# Interface edits in an antibody Fv directed at a bacterial antibiotic biosynthesis monooxygenase

The target was a bacterial antibiotic biosynthesis monooxygenase.

Target sequence: MSEPTASSERPAPPVGSVVRLWHGWVETVNKDEYIAYMDRSGMAGYRETPGNRGAYIMSRDHEDGRSTIVTVSYWESFDAIRAFAGDEIDRARFYPEDDQFLVDREWIVTHYTVGA

Starting Fv, with heavy and light chains each numbered sequentially: VH: DVQLQESGPSLVKPSQTLSLTCSVTGDSSRIEFLSWIRKFPGNRLEYMGYVSYRGKAKYNPSLKSRISITRDTSKNQYYLDLNSVTTEDTATYYCANDMGEYWGQGTLVTVSA VL: DIVLTQSPATLSVTPGNSVSLSCRASQSIENSLHWYQQKSHESPRLLIKAASTLESGIPSRFSGSGSGTDFTLSINSVETEDFGMYFCQQLLRSPLTFGGGTKLEIK

Structure prediction before any mutation:
């Protein structure tokens, strides 16, 4: 399997697409279990929403035994996000089991528009 | 809509436990997290902690050894216990939801010998 | 802890004039900032969510701007009911923290 070359046509969200970004923190020992949970709950919900262009979970481990969890999702428009999140798109949405994993969390979700 | 109301004693002696209740009436489904916030003389606000709809609480580290936030879903009530109070705990205590859209009226608690 | 520094501590204004209130964070909090108004003997009232989103029911003369470390609450054409305390709150990281407040008073 080869990747596209750096000078060629890589898949990218179109200019004007919206990125929704959230951070949370967990104990590292629980990271894999929490990622699996999110993938089947919130991320599945994103991917099934019309206008979603992808949803990903990333992580980074820290020396203090905690890990940062990042969710990144791509959307065709803010209206598509409202179909998932309602009119208060900046409000983070949590699932029941998040409480068991999260040691800290962002309450506000950040949105970015793809410029290039 | 939803209404929050604090209740409890207005005067507590040093070394005692301050215990307050937050009662929720109306559409309680709008309260996913219940927070306690206090306002000191001089207008300084301090976020004390919250309890989630699953009963999991998180506390400001400055209060961690003294604070307990709990809930009784059958009564739509939330509780604040603050142990070993001193005069520095004199403040107006509020309950609020996590995003600050709904607040109780506040209750002044004076800690005095 | 993330410290929020509000300035000025007191702002005197004649009704009808416009004002800007400052909130500065000790580290980037992106847009995770709320603005509240608190009048004497009342509870805090949410004005602005996520740095710039006007809360439902709040007059459009209120607006919020900024991101990162520097945030501004603007009141266009101050009315007599606007006098009171204004607080910012960061919602990025625990413990959640408030600024020290700005008192808006009649000149």
């Amino acid at each position: 399997m080869s990747e596209p070359t750096a000078s060629s046509e890589r898949p990218a969200p179109p200019v004007g697409s919206v990125v929704r970004l959230w951070h949370g923190w967990v104990e590292t020992v629980n990271k894999d279990e929490y990622i699996a949970y999110m993938d089947r709950s919130g991320m599945a919900g994103y991917r099934e929403t019309p206008g979603n262009r992808g949803a990903y979970i990333m992580s980074r481990d820290h020396e203090d035994g905690r890990s940062t969890i990042v969710t990144v999702s791509y959307w065709e428009s803010f209206d598509a996000i409202r179909a998932f999140a309602g009119d208060e798109i900046d409000r983070a949405r949590f699932y029941p089991e998040d409480d068991q994993f999260l040691v800290d969390r962002e309450w506000i979700v950040t949105h970015y528009t793809v410029g290039a | 809509d939803v209404q929050l109301q604090e209740s409890g004693p207005s005067l507590v002696k040093p070394s005692q436990t301050l215990s307050l209740t937050c009662s929720v009436t109306g559409d309680s489904s709008r309260i996913e997290f219940l927070s306690w916030i206090r306002k000191f003389p001089g207008n300084r606000l301090e976020y004390m902690g919250y309890v989630s709809y699953r009963g999991k609480a998180k506390y400001n580290p400055s209060l961690k050894s003294r604070i307990s936030i709990t809930r009784d879903t059958s009564k739509n009530q939330y509780y604040l216990d603050l142990n070993s109070v001193t005069t520095e705990d004199t403040a107006t205590y509020y309950c609020a939801n996590d995003m600050g859209e709904y607040w109780g009226q506040g209750t002044l608690v004076t800690v005095s010998a | 802890d993330i410290v929020l520094t509000q300035s000025p501590a007191t702002l005197s204004v004649t009704p009808g004039n416009s004002v800007s209130l400052s909130c500065r964070a000790s580290q980037s909090i992106e847009n995770s900032l709320h603005w509240y108004q608190q009048k004497s003997h009342e509870s805090p009232r949410l004005l602005i969510k996520a740095a710039s989103t006007l809360e439902s029911g709040i007059p459009s003369r209120f607006s919020g701007s900024g991101s990162g470390t520097d945030f501004t609450l603007s009141i266009n054409s101050v009315e007599t009911e606007d006098f009171g305390m204004y607080f910012c709150q960061q919602l990025l990281r625990s413990p959640l923290t408030f600024g020290g407040g700005t008192k808006l008073e009649i000149k």

All structures and outcomes came from computational prediction, and none was measured in an assay.

## 1. Heavy R54N

Heavy Arg54 in CDR-H2 lay against target Pro96, hydrogen-bonded to its backbone and formed a salt bridge with target Glu97. Replacement by asparagine was predicted to improve binding, and this variant became the reference. Heavy Asn54 kept the backbone bond and exchanged the salt bridge for a hydrogen bond to target Asp99, suggesting that a short amide suited this helical patch.

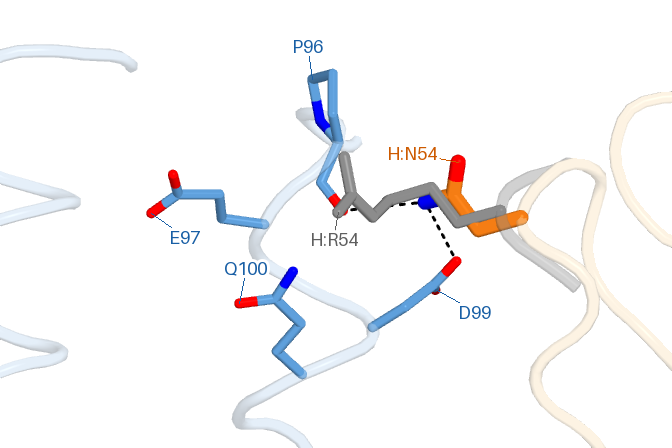
Heavy R54N is shown with target Pro96, Glu97, Asp99 and Gln100, with the old side chain gray, the new one orange and target residues blue. These views use one predicted model apiece and draw its polar contacts as dashes; the text goes by what most predictions agree on, which may be fewer bonds.

## 2. Heavy D98Q

Heavy Asp98 in CDR-H3 paired with target Arg91 and rested against target Trp107. The glutamine variant scored above the reference and replaced it. The tryptophan contact survived, although the salt bridge did not. A neutral residue may have been less costly to bury beside the indole ring.

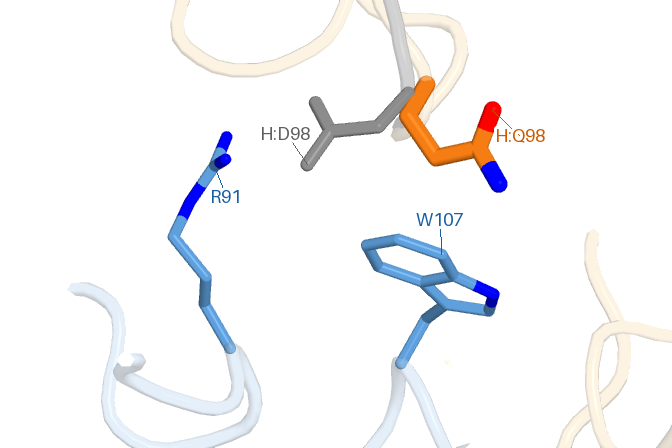
Heavy D98Q is shown with target Arg91 and Trp107.

## 3. Heavy Q98D+E101Y

Heavy Gln98 contacted target Trp107, while heavy Glu101, also in CDR-H3, formed a salt bridge with target Arg91 near the like-charged target Glu88. The pair was predicted to destabilize the complex greatly and was discarded. Heavy Asp98 regained its salt bridge, and heavy Tyr101 met target Glu88 through packing and a hydrogen bond. Reversing step 2 probably contributed to the loss, but the tyrosine's share could not be separated.

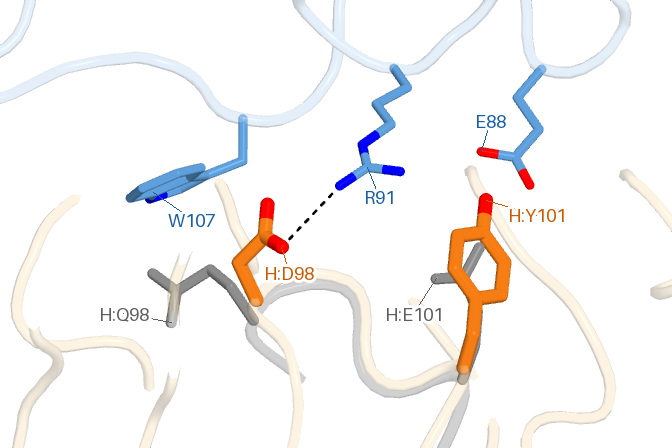
Heavy Q98D+E101Y is shown with target Glu88, Arg91 and Trp107.

## 4. Light S32L

Light Ser32 in CDR-L1 sat against target Ile108. Leucine scored far below the reference and was not kept. It reached both target Glu106 and Ile108, but light Arg93 lost its salt bridge to target Asp104. The added bulk may have crowded a tight site and displaced neighboring contacts.

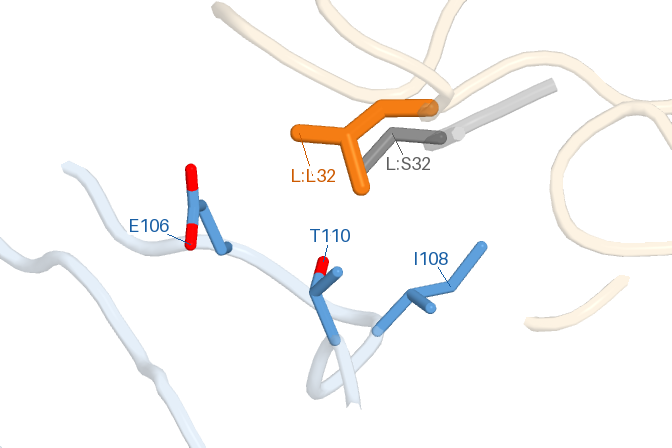
Light S32L is shown with target Glu106, Ile108 and Thr110.

## 5. Light R93Y

Light Arg93 in CDR-L3 lay on target Trp25 and paired with target Asp104. Tyrosine was predicted to impair binding, so arginine stayed. The new ring made no consistent target contact, and light Ser94 lost its backbone hydrogen bond to target Asp104, although heavy Lys58 picked up a salt bridge to that acid. Arginine apparently fitted because it supplied both a long packing surface and a positive charge.

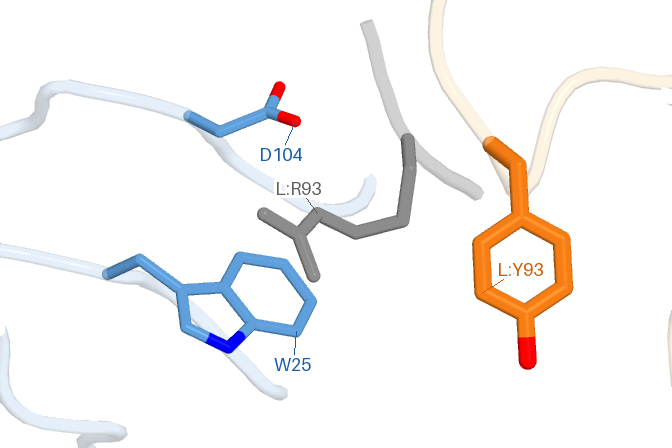
Light R93Y is shown with target Trp25 and Asp104.

## 6. Light L91K

Light Leu91 in CDR-L3 packed against target Trp107. With lysine there, the design scored far below the reference and was set aside. Light Lys91 only grazed target Arg105 and Trp107, and the salt bridge from light Arg93 to target Asp104 disappeared. The likely cost was exchanging hydrophobic packing for a positive charge near a target arginine.

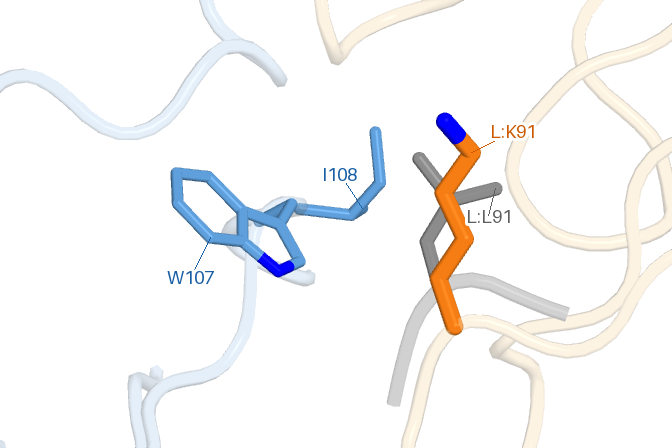
Light L91K is shown with target Trp107 and Ile108.

## 7. Heavy Y53Q + light L92K

Heavy Tyr53 in CDR-H2 brushed target Pro96, and light Leu92 in CDR-L3 leaned on target Glu106. Together the edits were predicted to stabilize the complex, and both entered the reference. Heavy Gln53 had no persistent target contact, whereas light Lys92 preserved the packing and added a salt bridge to target Glu106. That charge pairing was a plausible explanation, though neither edit was tried alone.

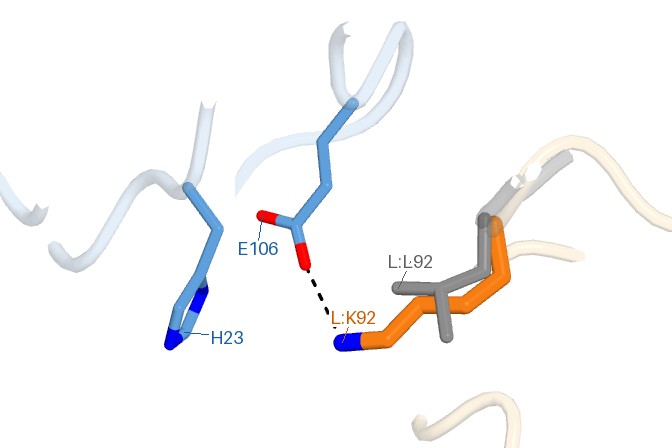
Light L92K is shown with target His23 and Glu106.

## 8. Heavy Y50R + light L96F

Heavy Tyr50 in CDR-H2 and light Leu96 in CDR-L3 both touched target Trp107. The combination was predicted to impair binding severely and was dropped. Both replacements still reached the tryptophan, but heavy Arg50 lay close to target Arg105. Hydrogen bonds from heavy Asn54 to target Asp99 and from light Ser94 to target Asp104 were lost. Charge repulsion, crowding by phenylalanine or both could have been responsible.

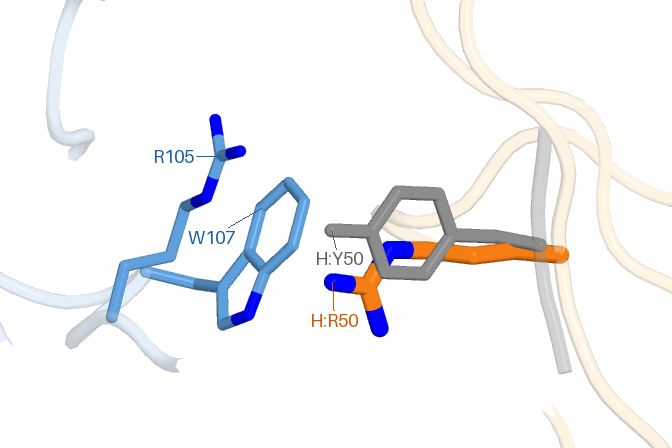
Heavy Y50R is shown with target Arg105 and Trp107.

## 9. Heavy R30K

Heavy Arg30 in CDR-H1 had no regular partner on the target. Lysine scored about level with the reference and was not adopted. It likewise made no lasting contact, consistent with a conservative change outside the interface. A salt bridge appeared between heavy Glu32 and target Arg91 without evident benefit.

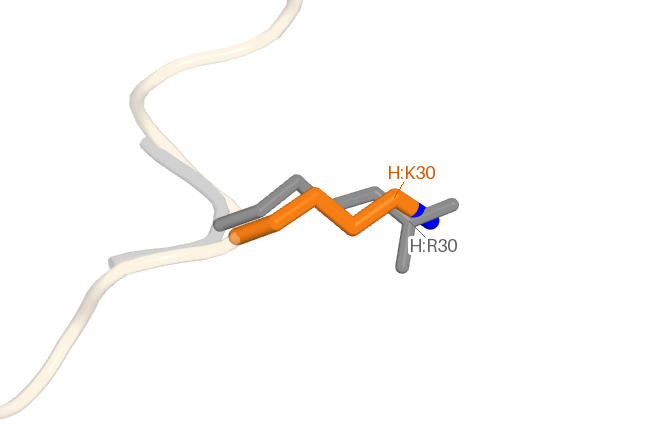
Heavy R30K is shown, with no target residue near enough to draw.

## 10. Heavy Y50F

This edit removed the hydroxyl of heavy Tyr50, which lay against target Trp107. Predicted binding was essentially unchanged, and the reference retained tyrosine. Phenylalanine maintained the packing, implying that the hydroxyl contributed little.

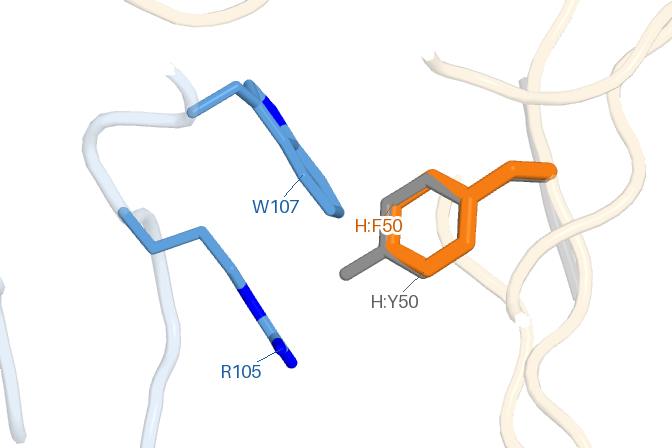
Heavy Y50F is shown with target Arg105 and Trp107.

## 11. Heavy F33I + light K49R

Heavy Phe33 in CDR-H1 spanned target Phe94, Arg105 and Trp107, while the framework residue light Lys49 paired with target Glu88. The variant scored below the reference and was not carried forward. Heavy Ile33 reached only the tryptophan, light Arg49 paired with target Asp90 instead, and heavy Asn54 lost its bond to target Asp99. Either the reduced packing or the redirected salt bridge might have caused the decline.

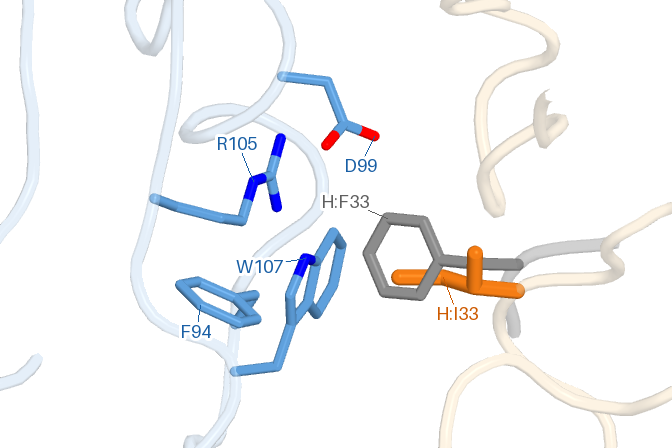
Heavy F33I is shown with target Phe94, Asp99, Arg105 and Trp107.

## 12. Heavy E101Y + light R93N

Heavy Glu101 bridged to target Arg91 near target Glu88, and light Arg93 engaged target Trp25 and Asp104. These edits were predicted to destabilize the complex, leaving the reference in place. Heavy Tyr101 rested on target Glu88, while light Asn93 hydrogen-bonded to target Asp104 without reaching the tryptophan. Losing the original salt bridges probably outweighed gains elsewhere, including one between heavy Glu32 and target Arg91, though the edits' separate effects were unresolved.

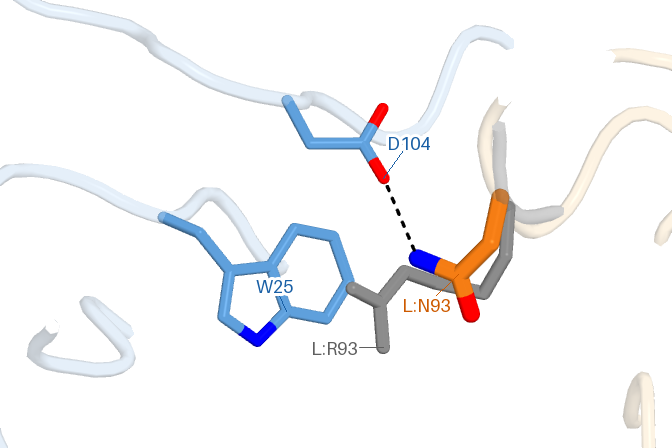
Light R93N is shown with target Trp25 and Asp104.

## 13. Heavy N54I+Q98Y + light K92H+R93M

Heavy Asn54 bonded to target Pro96 and Asp99, and heavy Gln98 touched target Trp107. Light Lys92 and Arg93 paired with target Glu106 and Asp104, respectively. The variant scored far below the reference and was discarded. It could not be placed reliably on the target, so no modelled contacts explained the result. Removing several partners of target acids at once was one possible cause.

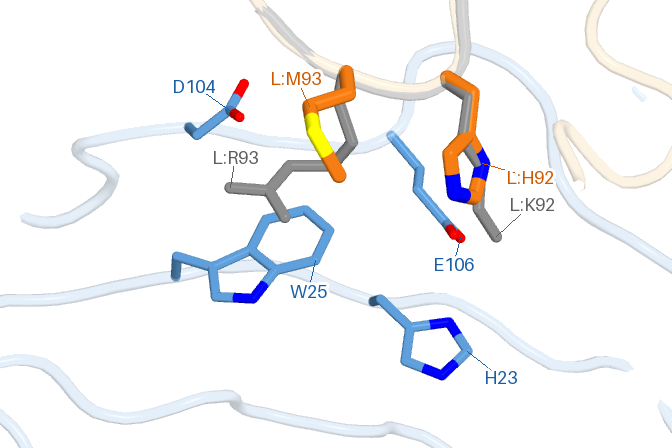
Light K92H+R93M is shown with target His23, Trp25, Asp104 and Glu106, with the variant overlaid on the reference pose.

## 14. Heavy Y50L+Q98V + light E30P+S32G

Heavy Tyr50 and Gln98 both contacted target Trp107. In CDR-L1, light Glu30 sat near the like-charged target Glu106, and light Ser32 touched target Ile108. The set was predicted to improve binding and became the reference.

Heavy Leu50 and Val98 maintained the tryptophan packing. Light Pro30 skimmed target Thr110 and Tyr112, and light Gly32 made only slight contact with target Ile108. New hydrogen bonds joined light Asn31 to the backbone of target Val109, and the backbone of light Leu91 to that of target Trp107. Smaller side chains and less repulsion may have allowed a closer approach, but no single edit could be credited.

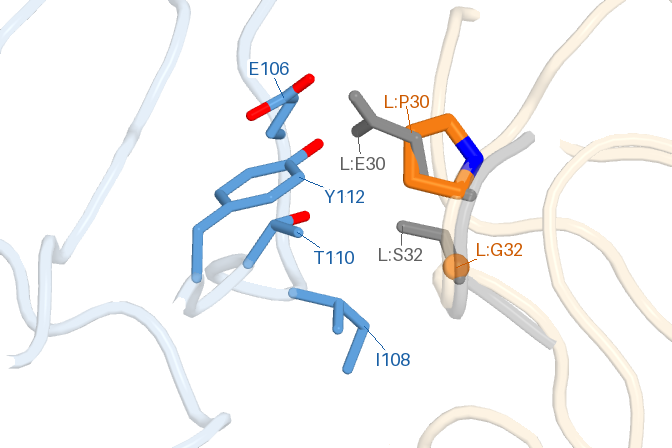
Light E30P+S32G is shown with target Glu106, Ile108, Thr110 and Tyr112.

## 15. Heavy K58Y

Heavy Lys58 in CDR-H2 hydrogen-bonded to the backbone of target Leu102. Tyrosine left the predicted stability of the complex about the same and was not retained. It preserved that bond, packed against target Val103 and hydrogen-bonded to target Arg105. The contacts did not explain why these additions brought no gain.

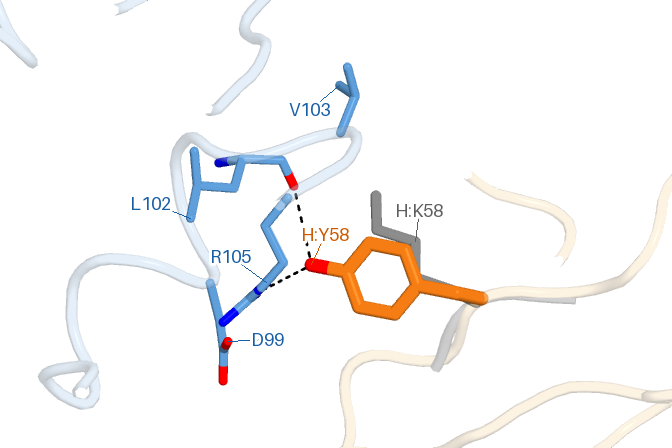
Heavy K58Y is shown with target Asp99, Leu102, Val103 and Arg105.

## Final design and predicted preferences

The best design came from step 14 and scored far above the start, with a confidently predicted interface. It carried heavy Y50L+Y53Q+R54N+D98V and light E30P+S32G+L92K.

Final Fv: VH: DVQLQESGPSLVKPSQTLSLTCSVTGDSSRIEFLSWIRKFPGNRLEYMGLVSQNGKAKYNPSLKSRISITRDTSKNQYYLDLNSVTTEDTATYYCANVMGEYWGQGTLVTVSA VL: DIVLTQSPATLSVTPGNSVSLSCRASQSIPNGLHWYQQKSHESPRLLIKAASTLESGIPSRFSGSGSGTDFTLSINSVETEDFGMYFCQQLKRSPLTFGGGTKLEIK

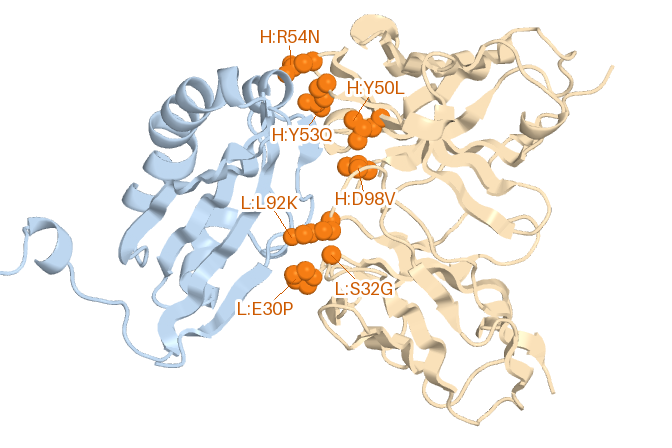
The whole final complex is shown with the target pale blue, the binder pale orange and side chains that differ from the start as orange spheres.

The predictions favored an uncharged, hydrophobic surround for target Trp107, supplied by heavy Phe33, Leu50 and Val98 and light Leu91 and Leu96. Around it, they favored complementary partners for the target's acids: light Arg93 for Asp104, light Lys92 for Glu106 and the short amide of heavy Asn54 for Asp99. Salt bridges from light Lys49 to target Glu88 and from heavy Glu101 to target Arg91 were retained. Light position 32 appeared to need a small residue beside target Ile108, and the best design had no acid at light position 30.

Single edits argued against bulk at light 32, lysine at light 91, tyrosine at light 93 and aspartate at heavy 98. Combined edits argued less firmly against arginine at heavy 50, loss of the ring at heavy 33 and tyrosine at heavy 101. Extra contacts alone did not ensure better predicted binding, and every variant seen to lose a salt bridge or hydrogen bond between CDR-L3 and target Asp104 scored below its reference.